User: The target is a ubiquitin-like domain-containing protein from unclassified viruses.

Target sequence: MQLFTRGLYKCTLDVTSDTTVIELFDMIMTKMSWVCREDVYIIHNGRVLDITSDMTISEAKIKQLATLDICGRLRGNCPKCNDVSNSITKNND

Starting minibinder: SPEASERNFRMTLEYPRNRFRDMPEIQRLLNALERRPVPSAELKYNMIQMMMERVMKMSPRELERRARDPERFLDEIQREVEAEMRQ

Co-folded model of the target and the binder:
Amino acid sequence: MQLFTRGLYKCTLDVTSDTTVIELFDMIMTKMSWVCREDVYIIHNGRVLDITSDMTISEAKIKQLATLDICGRLRGNCPKCNDVSNSITKNND
Amino acid sequence: SPEASERNFRMTLEYPRNRFRDMPEIQRLLNALERRPVPSAELKYNMIQMMMERVMKMSPRELERRARDPERFLDEIQREVEAEMRQ
């Protein structure tokens, strides 16, 4: 089945209904070397896909020709970014 | 649609603008691309993706060289993206 992406990266993905959401996420991340994996979330039908489980595309109700929105968190709004790593990026105007 | 392509370009611009805010060479390239007159928003969206992929493979010296002449680098990117879009 075919899926499409938009947002941070535009591509077409060939997957099966047994493909897990984690595998789908990994396929997308290999295409975006300039994007940190921890910053990425995927939206489908107004909901963030859960990549912490082994849910399949079928179980997530992702259909043929669906479009996925690939989004990136901006640093500074994440609780994990409020520690040492946040001090590295504060040299802005 | 042109509106969708513009929105996607803005998302794809905002992320590296934030992540690499401490890297002035990358900011100079992003600013040059943002201001560049091109025939369509889809072309700009494809260009920023290709530009960022190439930037990540560059040495610091190569990045500095490209950032000194951003328009030459973007001319190369545009020609390649336009060729791919014609396929």

Advisor: All structures and outcomes here are computed predictions, and none has been measured.

User: The first step is N8D, in the binder's first helix, where N8 hydrogen-bonds to the backbone of target G7. What happens?

Advisor: The design is predicted to bind more tightly and becomes the running best. D8 keeps that bond, rests against G7 and forms a salt bridge with target R6. Adding a negative charge beside an arginine, with little change in size, probably explains the gain.

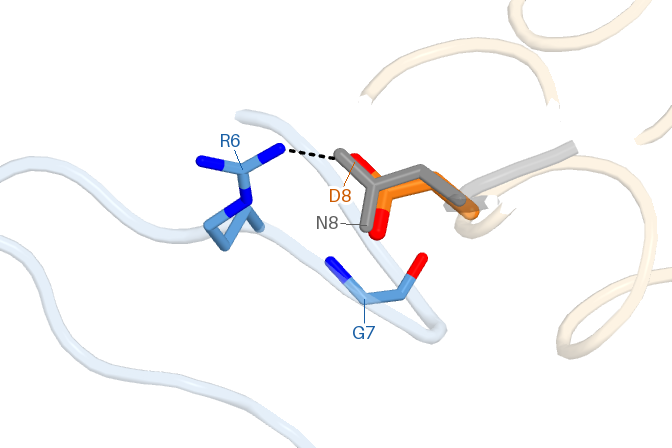
N8D beside target R6 and G7, with the old side chain gray, the new one orange and target residues blue, as in all the close-ups. Each close-up shows one of several predicted models, with close polar atoms joined by dashes; the text goes by what most predictions agree on, which may be fewer bonds.

User: Next is D22G/Q49N. Binder D22 sits in a loop with no lasting target contact, and Q49, in the third helix, lies against target Y9.

Advisor: Predicted binding is much weaker, so both edits are dropped. G22 makes no lasting contact either. N49 still meets Y9 and hydrogen-bonds to target W34 and the K31 backbone, but the binder moves, losing D8's bonds to R6 and G7 and M11's contact with G7. This step cannot separate the two edits.

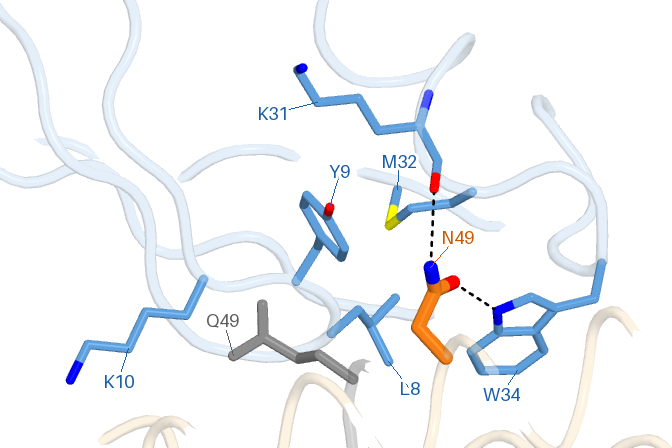
Q49N with target Y9, K31 and W34.

User: What about Q49N alone, shortening that side chain beside target Y9?

Advisor: It too is predicted to bind much more weakly than the running best. N49 bonds to target W34, the binder moves, and the same D8 and M11 contacts disappear. Q49N therefore does harm without D22G, perhaps because the shorter amide finds its partner only by displacing the binder. Q49 stays.

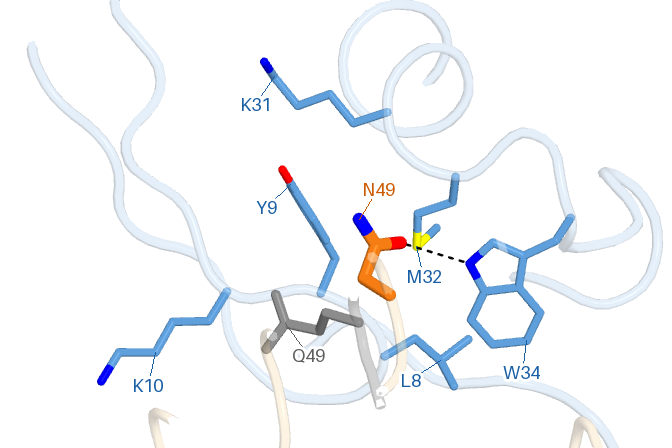
Q49N among target L8, Y9, K10 and W34.

User: Binder E53, in the third helix, lies against target W34. How does E53K fare?

Advisor: The prediction is for much weaker binding, and the edit is discarded. K53 only grazes target S33 and W34, and the binder resettles without those same D8 and M11 contacts. A long, positive side chain seems to suit this spot poorly.

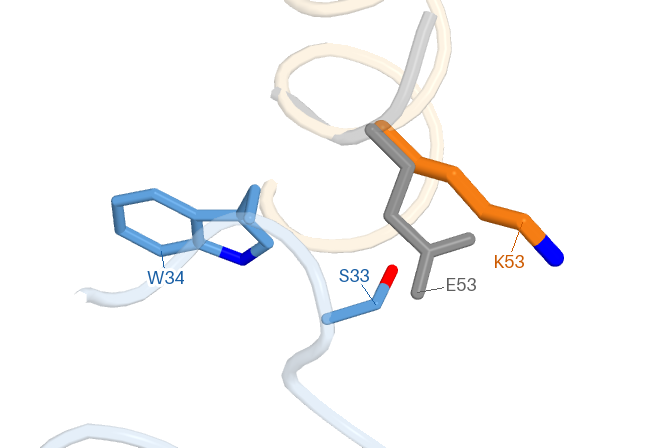
E53K near target S33 and W34, with the old binder overlaid on the new pose.

User: Now R19E/R21K. In the first helix, binder R19 bonds to the target's W34 backbone and touches C36. R21, in the following loop, bonds to the target's G76 backbone.

Advisor: This pair is predicted to bind far more weakly and is not kept. Both backbone bonds vanish, K21 holds no lasting contact, and E19 touches target C81 while sitting near the negative target D39. The binder also shifts. Repulsion and lost bonds are plausible causes, though neither edit is isolated.

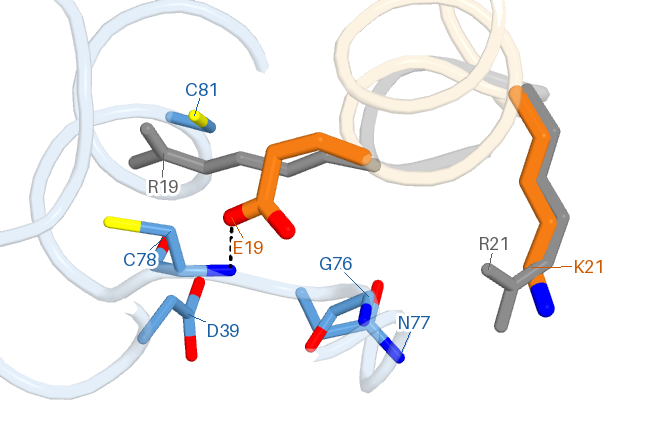
R19E/R21K near target D39, G76 and C81, with the old binder overlaid on the new pose.

User: And P60R? Binder P60, in the fourth helix, has no persistent contact with the target.

Advisor: Predicted binding is about the same, so the running best stands. R60 brushes target I88, which binder M23 and M56 now touch too. These contacts near the target's tail apparently add little.

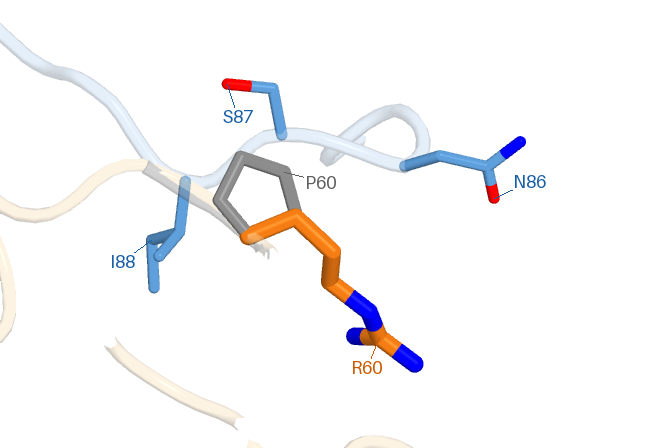
P60R near target N86, S87 and I88, with the old binder overlaid on the new pose.

User: What does Y15L do? Binder Y15, in the first helix, nestles among target L8, W34, V35, D39 and L74, and hydrogen-bonds to D39 and the C36 backbone.

Advisor: The design is expected to bind much more weakly, so Y15 stays. Leucine still touches L8, V35, D39 and L74, but loses W34 and both hydrogen bonds, and the binder moves. The site probably needs both a broad ring against its nonpolar residues and a hydroxyl for its polar groups.

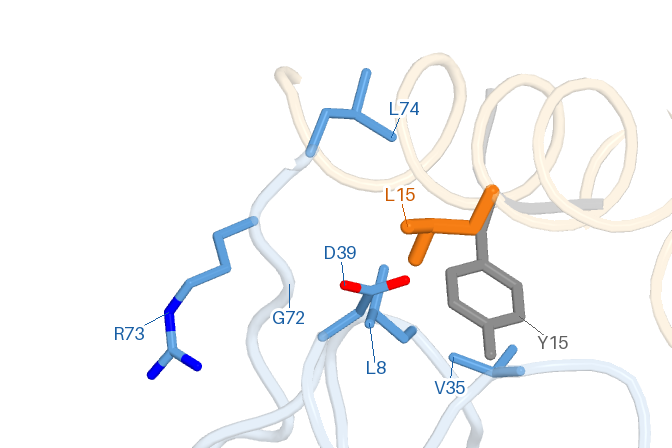
Y15L among target L8, V35, D39 and L74, with the old binder overlaid on the new pose.

User: Then D8I. Binder D8 has its salt bridge to target R6, and both touches and bonds to G7.

Advisor: D8I is predicted to bind more weakly and is set aside. Isoleucine touches R6 and G7, but its nonpolar side chain can make neither bond, which likely costs more than the contact returns. Binder T12 also loses a bond to the target's L8 backbone.

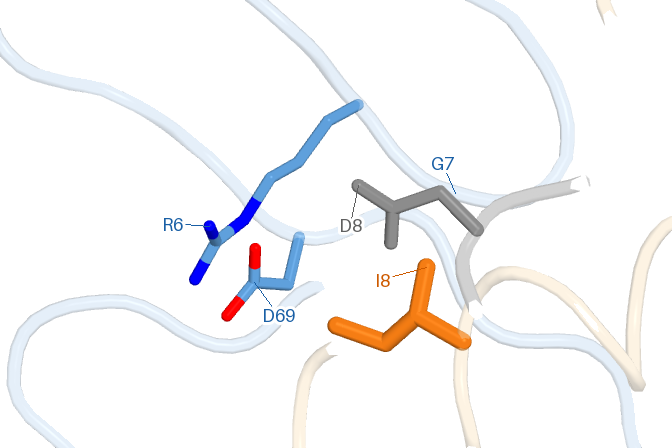
D8I beside target R6, G7 and D69.

User: How about N18W/R19M? Binder N18 touches target L74 and bonds to the R75 backbone, while R19 engages the W34 backbone and C36.

Advisor: Binding is predicted to be much weaker, and neither edit is kept. The complex has no reliable modelled arrangement, so the new contacts are unknown. Replacing two neighboring polar anchors with more hydrophobic residues may be the trouble, but either edit could be responsible.

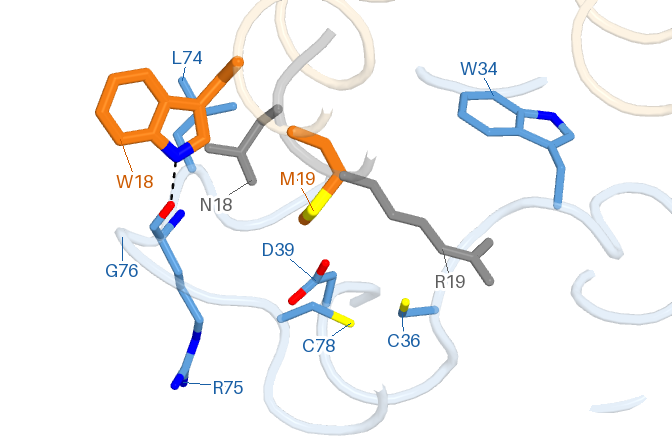
N18W/R19M with target W34, C36, L74 and R75.

User: Next comes A4R/R19K. Binder A4, early in the first helix, only grazes target R6, and R19 again starts out against W34 and C36.

Advisor: The pair is dropped, as it is predicted to bind far more weakly. R4 puts a positive charge beside target R6. K19 trades the W34 bond for a salt bridge with target D39 and contact with C81. The binder shifts, breaking the salt bridges from its D8 and E42 to target R6 and K10. Both repulsion and the lost anchor may contribute.

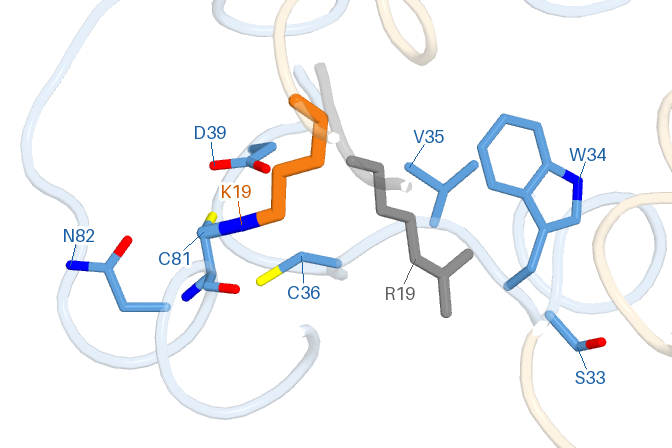
R19K with target W34, C36, D39 and C81.

User: What about P16A/E53D? Binder P16, in the first helix, and E53, in the third, both touch target W34.

Advisor: Together they are predicted to bind more tightly, giving a new running best. A16 still touches W34, and D53 hydrogen-bonds to target S33. Binder Y45 and Q49 gain bonds to the backbones of target Y9 and L8, respectively, although D8 loses both its bonds and T12 its bond to L8. Alanine may steady the helix, or aspartate may seat it better; the credit cannot be divided.

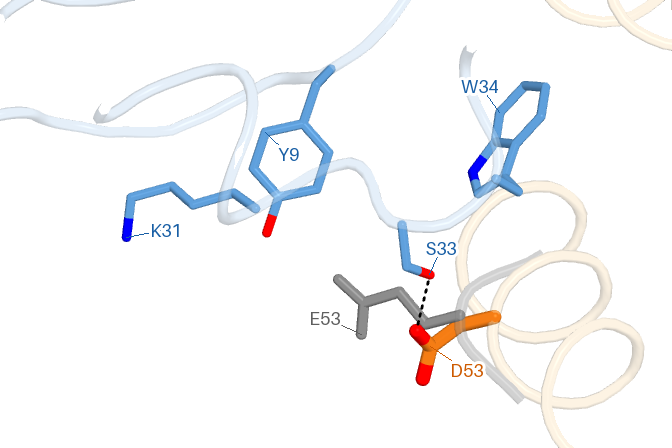
E53D with target Y9, K31, S33 and W34.

User: In that running best, binder D8 simply rests against target G7. What does D8T do?

Advisor: It is predicted to bind much more weakly, so D8 remains. T8 also touches G7. Binder Y45 loses its bond to the G7 backbone, while a few contacts appear elsewhere, which hardly explains so large a drop. Threonine, like isoleucine, is uncharged and branches near the backbone, so lost attraction to R6 or a less stable helix may matter.

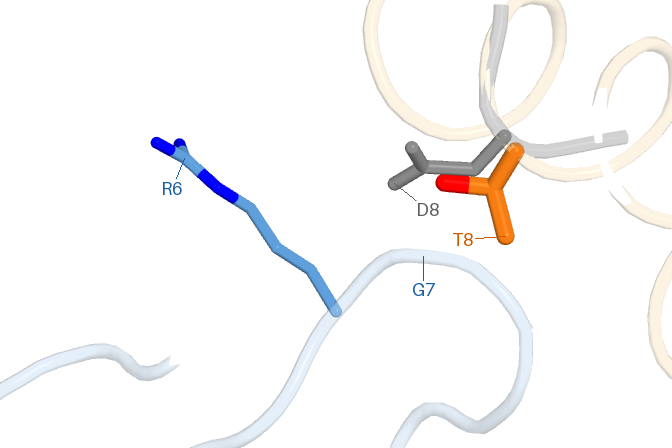
D8T beside target R6 and G7.

User: Now Y45H. Binder Y45, in the third helix, touches target K10 and bonds to the backbone at G7, Y9 and K10.

Advisor: Predicted binding is essentially unchanged, and Y45 is retained. H45 keeps only the G7 bond. Binder D8 regains its own G7 bond, while A16 loses contact with W34 and Q49 its bond to L8. A smaller polar ring seems sufficient here, perhaps because the G7 bond matters most.

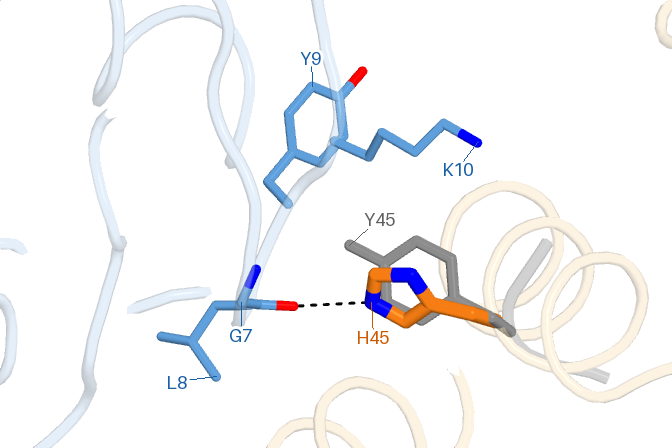
Y45H along target G7, L8, Y9 and K10.

User: And R19K by itself? Binder R19 still bonds to the target's W34 backbone and touches C36.

Advisor: Weaker binding is predicted, so R19 stays. K19 keeps the W34 bond but loses C36, and D8's restored bonds to target R6 and G7 do not compensate. Positive charge alone appears insufficient; arginine's broad, flat tip probably fits this loop better.

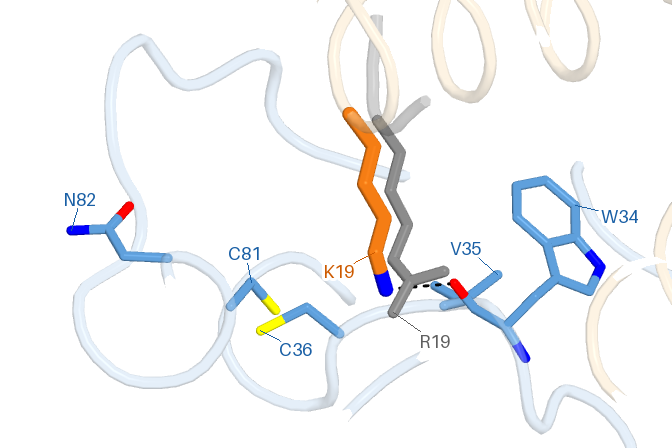
R19K with target W34, V35 and C36.

User: How does A4V/D53P do? Binder A4 grazes target R6, and D53 hydrogen-bonds to target S33.

Advisor: This design is predicted to bind more tightly and takes over as the running best. V4 still only grazes R6. P53 gives up the S33 bond to lie against target W34, and binder D8 regains its G7 bond. Proline's compact ring may suit the tryptophan surface, but neither edit appears alone, so that is an inference.

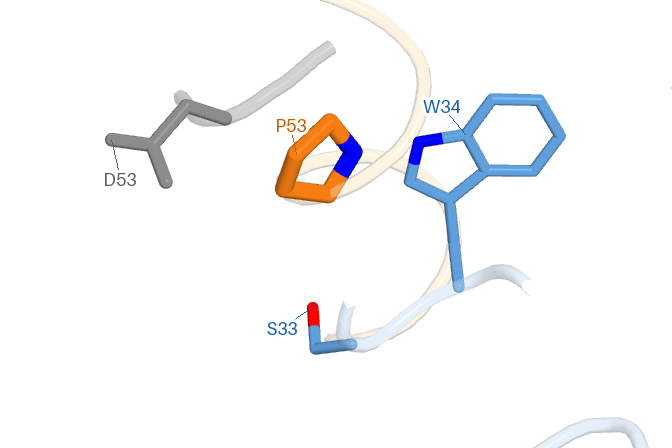
D53P beside target S33 and W34.

User: Binder T12, in the first helix, touches target W34. What comes of T12V?

Advisor: There is no real change in predicted binding, so T12 stays. V12 touches target L8 and W34, and binder S1 and P2 reach target F4, with P2 also bonding to K10. However, binder D8 and M11 lose their close contacts with target G7 and C71, respectively. Gains and losses may cancel, and threonine's hydroxyl seems dispensable.

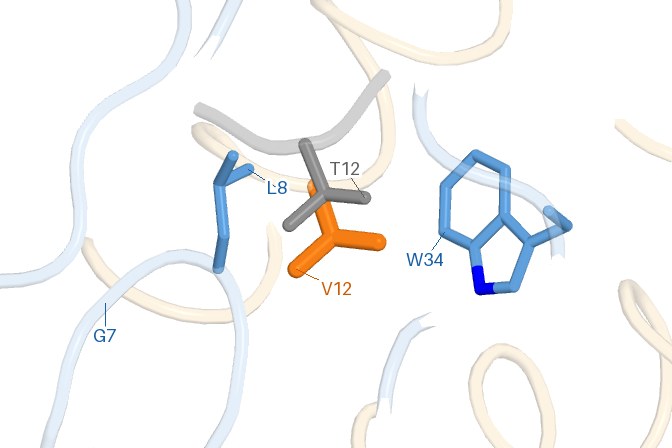
T12V with target G7, L8 and W34.

User: Which design is best overall?

Advisor: It carries A4V/N8D/P16A/E53P relative to the start. It is predicted to bind much more tightly than the starting design, with a confidently modelled interface.

Final sequence: SPEVSERDFRMTLEYARNRFRDMPEIQRLLNALERRPVPSAELKYNMIQMMMPRVMKMSPRELERRARDPERFLDEIQREVEAEMRQ

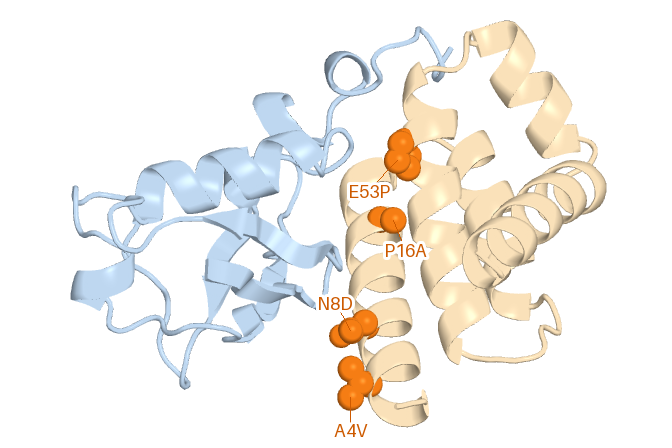
The whole final complex, with the target pale blue, the binder pale orange and side chains that differ from the start as orange spheres.

User: So what does this target want from a binder?

Advisor: The predictions favor two helices that surround target W34 and hydrogen-bond to the loop from G7 to K10. Binder T12, Y15, A16, F20, M52, P53 and M56 all touch W34, while M11 covers target G7, L8 and C71.

On the binder's first helix, they favor aspartate at 8, near target R6 and G7; tyrosine at 15, supplying a ring and bonds to target C36 and D39; and arginine at 19, against the target's W34 backbone and C36. Binder N18 and R21 bond to the backbone at target R75 and G76, though neither is changed alone.

On the third helix, they favor glutamine's length at 49, a polar ring at 45 and tentatively a compact residue at 53. Binder position 12 accepts threonine or valine, and 60 accepts proline or arginine.

The predictions argue against uncharged, branched residues at 8, leucine at 15, lysine at 19 or 53, and asparagine at 49. With less certainty, they also discourage positive charge at binder position 4, beside target R6, and negative charge at 19, beside target D39.